# Side-chain swaps in a minibinder against a tetratricopeptide repeat protein

The target is a tetratricopeptide repeat family protein from Synechococcales: MKASSCLEDLNLQRLDKALDHCNAVVVSHPGNPVPLTDRSLIQTLMGRDEEACADVSQALSLLKDQNKSRDPLLEHELDVRQQSCKQRDTMAGNG

The starting design is a 72-residue minibinder: MNNPRLRQIMEFVKKLQAIDPKDRDQVGLYTLVIGILLDEAAGFIGKTEDKEIVADYNAILKAFEEAVAAKQ

Predicted complex (target, then binder):
């Protein structure tokens, strides 16, 4: 099942292309947390931690607000990333 | 396997299996991505009572370890 996922064809030399693909999928599926979850991983690979953490927060908000959909693994993935984002915030003055 | 995220991880393992071992960039990228996804899932797998999801995760983990070994 590949609906709404945008991680299908990653290329280390072209992570910007993967990001562009995920941008399009997010726009075409605005209530779906999956492409945001996938985009956050790509952004992390590119070193864009603040953007990745914004996508994590939005994906969790969508899960909370819209739905009784029971994908607890996806929610757990996002919770793990959110915890990492919070840890980065507490270390933000040390850079 | 019923969980769509585990199915996606398994698809990435299959892609890793197909990558030319000499293409170190792609081997490294897929190894890293799969490893991240499996590490993130591990806490949930340790807590869940869903035996099918646990068995699927362990099958993916075994396939991943074998694929990585084959790319060395």
């Amino acid at each position: 099942m590949k609906a709404s996922s945008c991680l299908e064809d990653l290329n280390l030399q072209r992570l910007d292309k993967a990001l562009d693909h995920c941008n399009a999928v997010v726009v075409s599926h605005p209530g779906n947390p999956v492409p945001l979850t996938d985009r956050s991983l790509i952004q992390t690979l590119m070193g864009r931690d603040e953007e990745a953490c914004a996508d994590v927060s939005q994906a969790l908000s969508l899960l909370k607000d819209q739905n009784k959909s029971r994908d607890p693994l996806l929610e757990h993935e996002l919770d793990v990333r959110q915890q990492s984002c919070k840890q980065r915030d507490t270390m933000a003055g040390n850079g | 396997m019923n969980n769509p995220r585990l199915r996606q991880i398994m698809e990435f393992v299959k892609k890793l299996q197909a990558i030319d071992p000499k293409d170190r960039d792609q081997v490294g990228l897929y190894t890293l991505v799969i490893g991240i996804l499996l590490d993130e899932a591990a806490g949930f797998i340790g807590k869940t009572e869903d035996k099918e999801i646990v068995a699927d995760y362990n099958a993916i983990l075994k396939a991943f370890e074998e694929a990585v070994a084959a790319k060395q």

The site combines a loop near the target's N-terminus, from Ser5 to Gln13, with a mostly helical surface. There the target presents nonpolar residues such as Leu41, Leu45, Pro72, Leu73 and Val80 alongside the polar Asp38, Asp71, His76, Glu77 and Arg81. The binder meets the site mainly with its first two helices.

All structures here are modelled, and every binding outcome is a prediction drawn from them rather than a measurement. Each mutant is made from, and compared with, the best design so far, called the reference.

## The binder's N-terminus and first helix

How does N3A rate as a change to binding?

Harmful, the prediction suggests. Asn3, in the binder's opening loop, hydrogen-bonds to target Asp71 and rests against Leu73. Alanine has no amide to offer and keeps no lasting contact. The binder shifts, and its Lys15 loses hold of target Glu8 and Asp9, so Asn3 may help position the whole first helix.

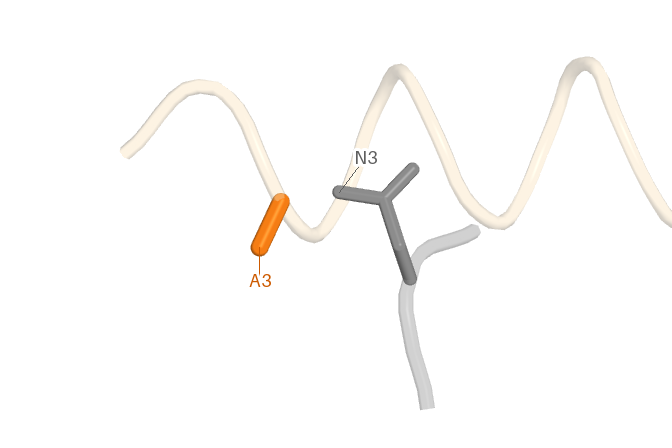
N3A, with the old binder laid onto the new pose, the old side chain gray and the new one orange; target residues, blue in close-ups, are too distant to appear here. Dashes in these pictures mark polar contacts in a single prediction; the description keeps to bonds found in a majority of the models.

Would K15L be expected to raise or lower binding?

Neither; it likely leaves binding about the same, and the reference stands. Lys15 in the binder's first helix touches target Glu8, hydrogen-bonds to its backbone and forms a salt bridge with Asp9. Leucine keeps only the packing. Binder Gln8, Asp25 and Gln26 also lose hydrogen bonds, while Tyr30 gains one to the backbone of target Glu8, which may partly compensate.

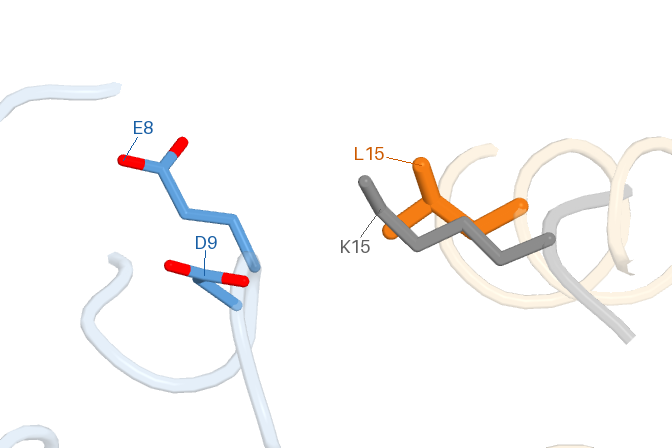
K15L beside target Glu8 and Asp9.

Is F12W a better binder, a worse one, or equivalent?

Equivalent, by prediction, and the swap is not kept. Phe12 in the binder's first helix lies against target Leu7. Tryptophan preserves that contact and adds a hydrogen bond to the Leu7 backbone. Any gain may be offset elsewhere, since binder Lys15 loses its packing and salt bridge, and binder Asp25 its hydrogen bond to target Gln13.

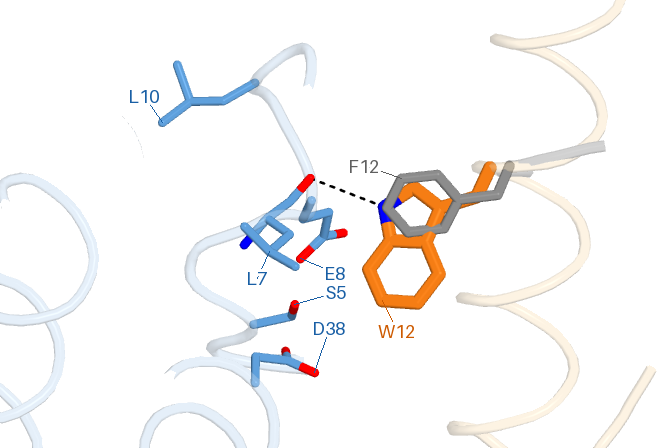
F12W among target Ser5, Leu7, Glu8, Leu10 and Asp38.

How does the F12Q mutant fare against the reference?

It is predicted to fare far worse. A flexible, polar amide replaces the ring that covers target Leu7, and probably makes a poor partner for a leucine. The mutant cannot be placed reliably on the target, so there are no new contacts to interpret.

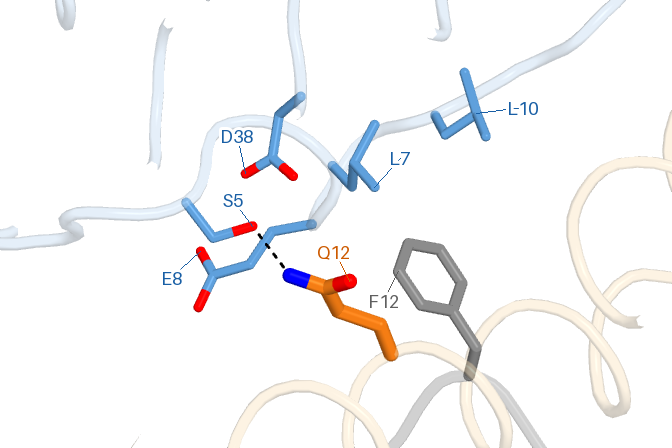
F12Q with target Ser5, Leu7, Glu8, Leu10 and Asp38.

## Facing the target's leucines

What happens to predicted affinity with L32D?

It falls. Leu32 in the binder's second helix leans on target Leu45, whereas aspartate finds no stable partner. A short, charged side chain is costly to strip of water, and a leucine offers it nothing in return, which probably explains the drop. The salt bridge from binder Lys15 to target Asp9 also disappears.

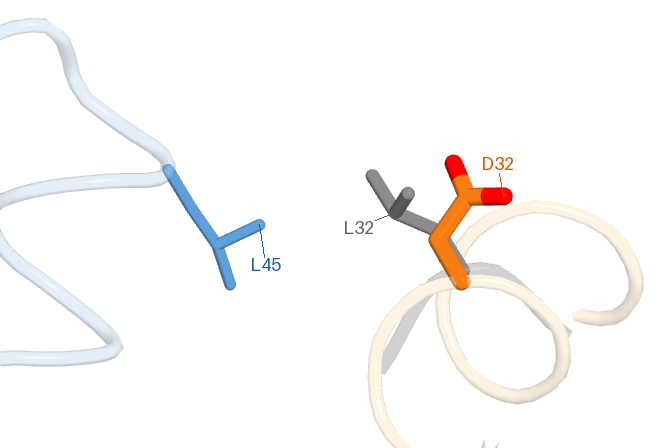
L32D next to target Leu45.

How should F12A be rated for binding?

It is predicted to be harmful. Alanine loses the phenylalanine's contact with target Leu7, and the binder settles differently. Its Ile9 now meets target Glu77, and its Leu16 meets target Leu12 and Leu45, but its Asn3, Arg5 and Leu6 lose contacts with target Asp71, Leu74 and Leu73, respectively. The ring seems to help hold the original pose.

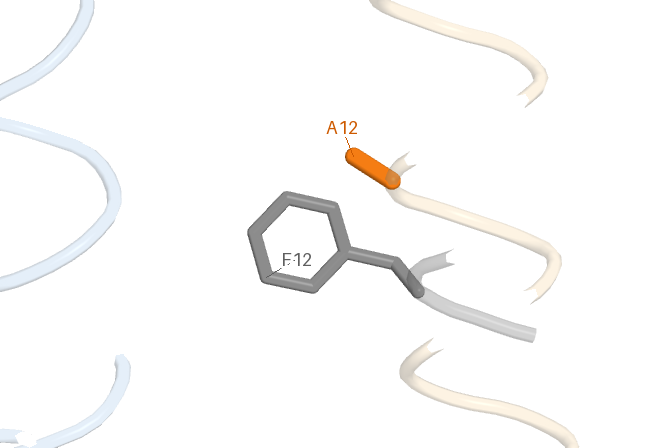
F12A, with the old binder laid onto the new pose and no target residue near enough to draw.

Should A41L raise or lower binding relative to the reference?

The expectation is that it lowers it. Ala41 in the binder's second helix only grazes target Leu73, and leucine makes fuller contact. Binder Ile9, Leu16 and Asp23 also gain contacts with the target loop. However, binder Asn3 comes away from Leu73, and binder Lys15 loses its packing and salt bridge. The added bulk may displace more useful interactions than it creates.

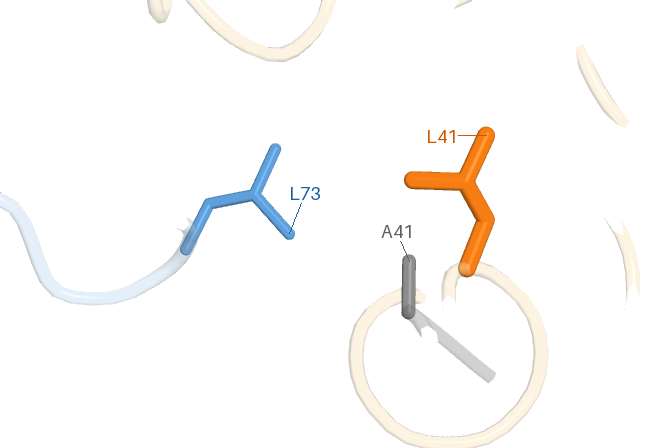
A41L beside target Leu73.

## Around target His76, and away from the site

Does F44L make a better, worse or equivalent binder?

A far worse one, as modelled. Phe44 in the binder's second helix nestles against target Pro72, Leu73 and His76, and its backbone hydrogen-bonds to His76. Leucine still touches Leu73 and His76 but loses Pro72 and the hydrogen bond. The pose moves, bringing new contacts for binder Phe12 and Leu16 while detaching Asn3. A branched side chain apparently fits this patch less well than a flat ring.

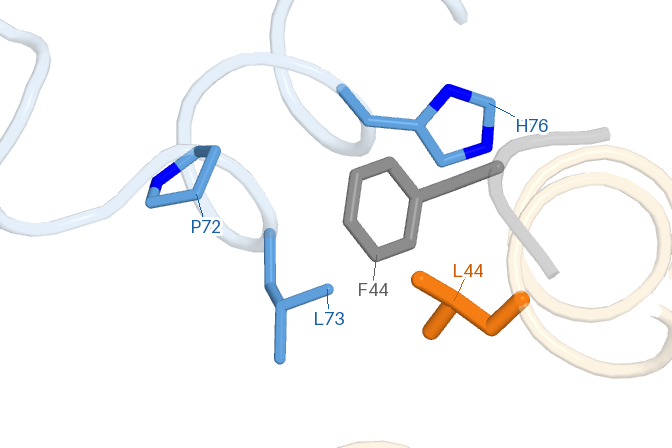
F44L with target Pro72, Leu73 and His76.

How does K47R fare against the target?

It is predicted to fare better, and it becomes the reference. Lys47 in the binder's second helix only brushes target His76, while arginine hydrogen-bonds to it. The longer reach and broad guanidinium group plausibly make that bond easier to form. Elsewhere, binder Val33 gains contact with target Leu45, and binder Lys15 stops packing against target Glu8.

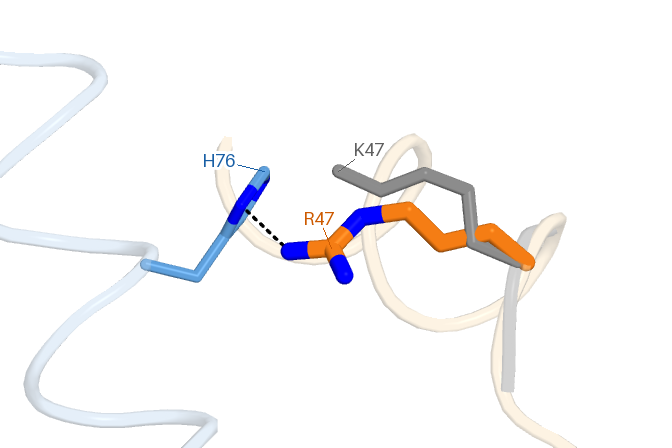
K47R beside target His76.

How does predicted affinity respond to E65K?

It drops. Position 65 lies in the binder's third helix, where neither glutamate nor lysine keeps contact with the target. The contacts do not explain this result, though reversing a charge could affect the binder's own helices or its longer-range electrostatics.

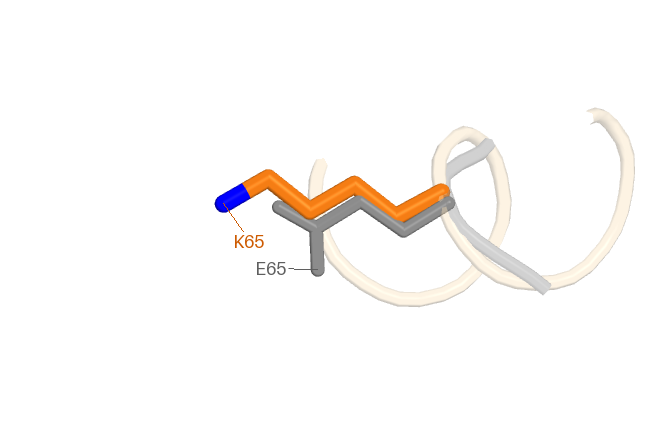
E65K, with no target residue close enough to draw.

How does F44M rate as a change to binding?

Very harmful, according to the prediction. Like phenylalanine, methionine touches target Pro72, Leu73 and His76 and keeps the backbone hydrogen bond. The only contact lost is the salt bridge from binder Lys15 to target Asp9, which F12W also loses without harm. The contacts therefore say little, but together with F44L this suggests that the ring's rigid, flat shape matters.

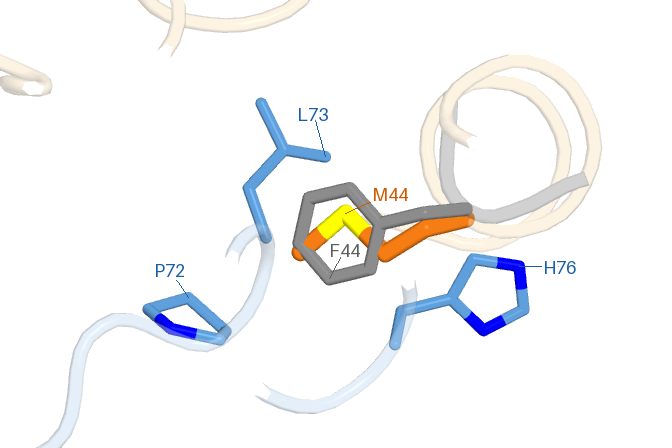
F44M with target Pro72, Leu73 and His76.

Would E40D be expected to strengthen or weaken binding?

Weaken it, most likely. Glu40 in the binder's second helix lies along target Val80 and Arg81, forms a salt bridge with Arg81, and hydrogen-bonds through its backbone to His76. It also sits near the like charge of target Glu77. Aspartate keeps the salt bridge but loses that packing and the hydrogen bond, and now rests against Glu77. Length appears to count as well as charge.

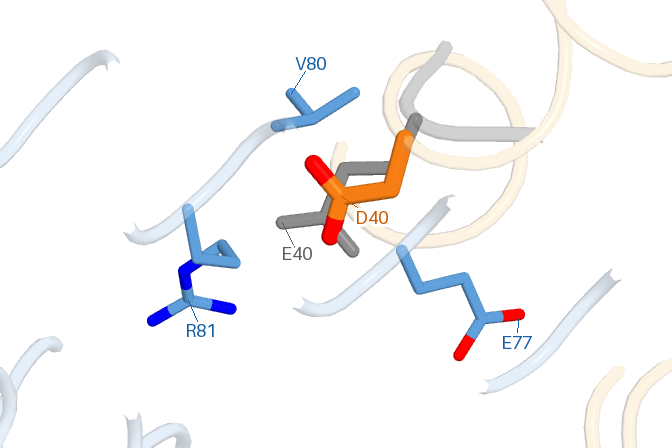
E40D among target Glu77, Val80 and Arg81.

## The target's loop and the helix carrying His76

Is F12R better, worse or equivalent as a binder?

Worse, by prediction. In the current reference, binder Phe12 contacts target Leu7 and Leu10. Arginine touches Leu7 and Glu8 and hydrogen-bonds to the Leu7 backbone, but gives up Leu10. Binder Glu40 also parts from target Val80, and binder Arg47 loses its bond to His76. Across the swaps at position 12, only the aromatic one holds level, which points to a preference for a ring.

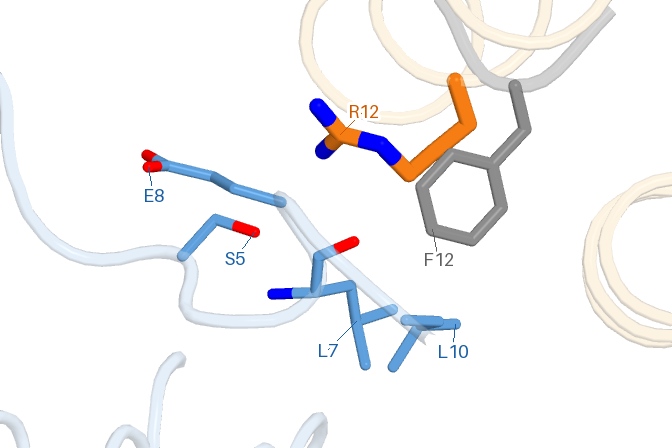
F12R with target Ser5, Leu7, Glu8 and Leu10.

How does the G43Y mutant compare with the reference?

It fares far worse in the prediction. Gly43 in the binder's second helix scarcely meets target His76. Tyrosine presses against that histidine, and the binder shifts. Its Ile9 and Phe12 find new partners, but Phe12 leaves target Leu10, Arg5 leaves target Leu74, and Lys15 loses its salt bridge. The original pose probably has no room for so large a side chain.

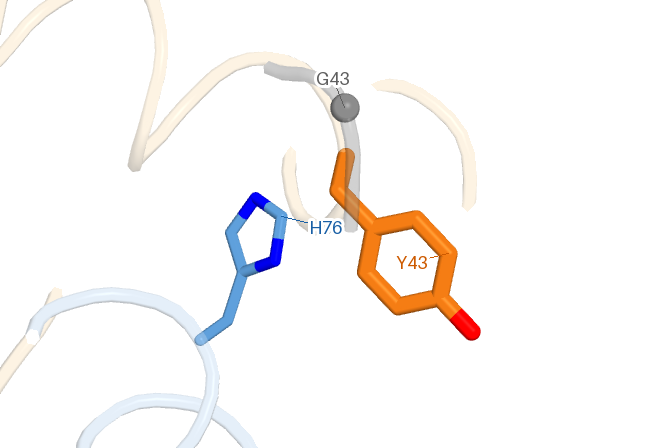
G43Y beside target His76.

What does F44L do to predicted affinity now that the binder carries Arg47?

It lowers it sharply. Leucine again keeps target Leu73 and His76 while losing Pro72 and the backbone hydrogen bond. Binder Arg47 loses its own bond to His76, and binder Lys15 and Val33 lose contacts with target Asp9 and Leu10, respectively. The arginine does not appear to make up for the missing ring.

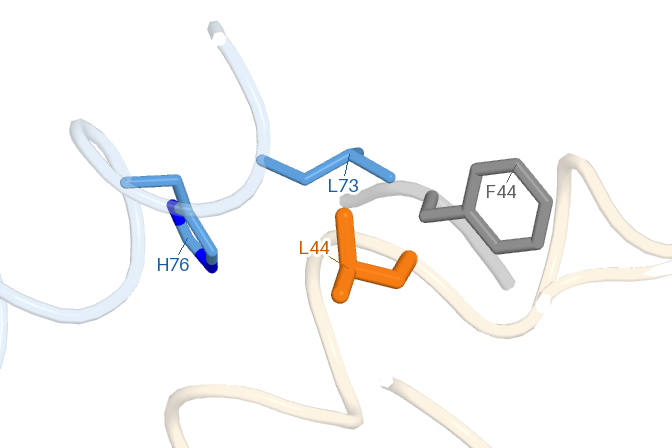
F44L near target Leu73 and His76, with the old binder laid onto the new pose.

How should I9M be rated for binding?

It is predicted to be beneficial, and it joins K47R in the reference. Ile9 in the binder's first helix has no persistent target contact, and methionine only skims target Glu77. An unbranched, flexible chain may fit the space more comfortably, but so faint a contact does not by itself explain the gain.

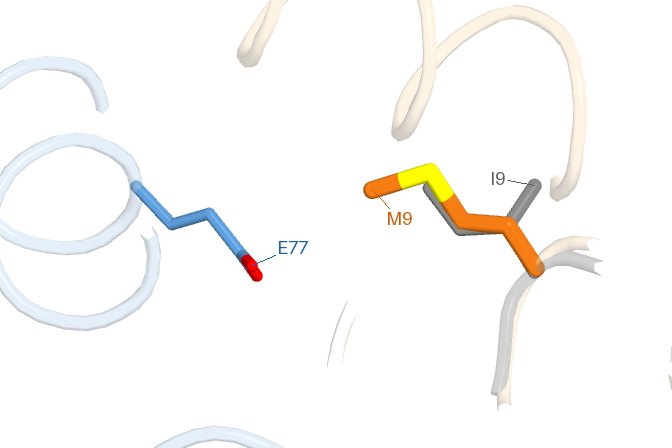
I9M near target Glu77.

Is Y30V expected to raise or lower binding?

Lower it, most likely. Tyr30 in the binder's second helix lies against target Leu10 and hydrogen-bonds to its backbone. Valine, shorter and without a hydroxyl, does neither. Binder Asp25 also loses its bond to target Gln13, and binder Gln26 its bonds to the backbone of Leu10 and Leu12. The tyrosine may steady the target loop for its neighbours.

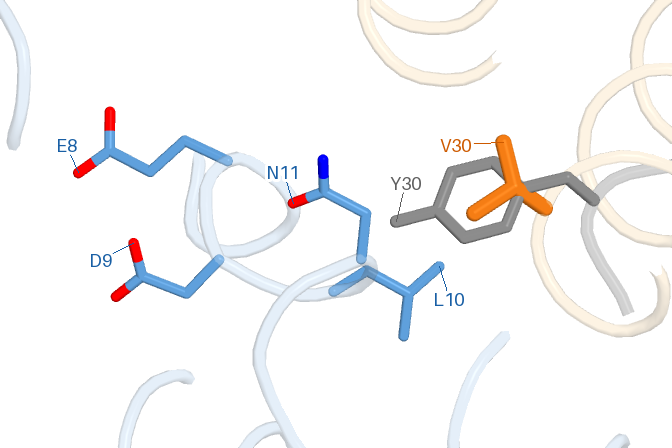
Y30V with target Glu8, Asp9, Leu10 and Asn11.

## The interface as a whole

The best design carries I9M and K47R and is predicted to bind far better than the start: MNNPRLRQMMEFVKKLQAIDPKDRDQVGLYTLVIGILLDEAAGFIGRTEDKEIVADYNAILKAFEEAVAAKQ

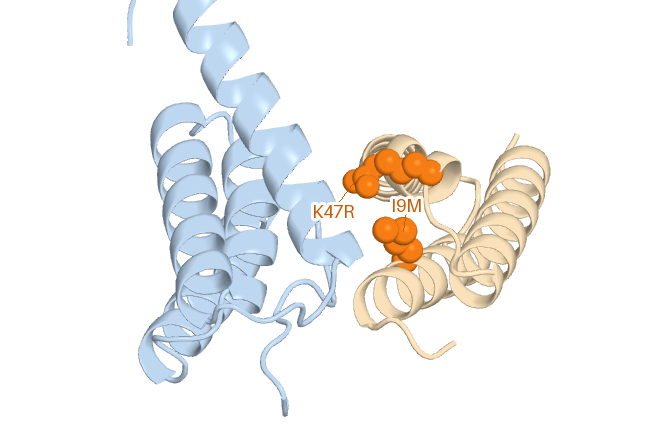
The final complex, with the target pale blue, the binder pale orange, and the side chains changed by I9M and K47R as orange spheres.

What does this target want from a binder?

The predictions favor aromatic rings on both parts of the site. Binder Phe44 covers target Pro72, Leu73 and His76, where leucine and methionine are very poor substitutes. Binder position 12 suits phenylalanine or tryptophan against target Leu7, and binder Tyr30 supplies both packing and a hydrogen bond at target Leu10.

Around these rings, the predictions favor binder side chains with reach: arginine at 47 for target His76, glutamate at 40 for target Val80 and Arg81, and, for less clear reasons, methionine at 9. They also favor keeping binder Asn3, Leu32 and Glu65, while position 15 accepts lysine or leucine.

They argue against removing the rings, adding bulk at binder positions 41 and 43, or placing an aspartate opposite target Leu45. At this site, a new contact is no sure sign of better predicted binding, especially when established ones are lost along the way.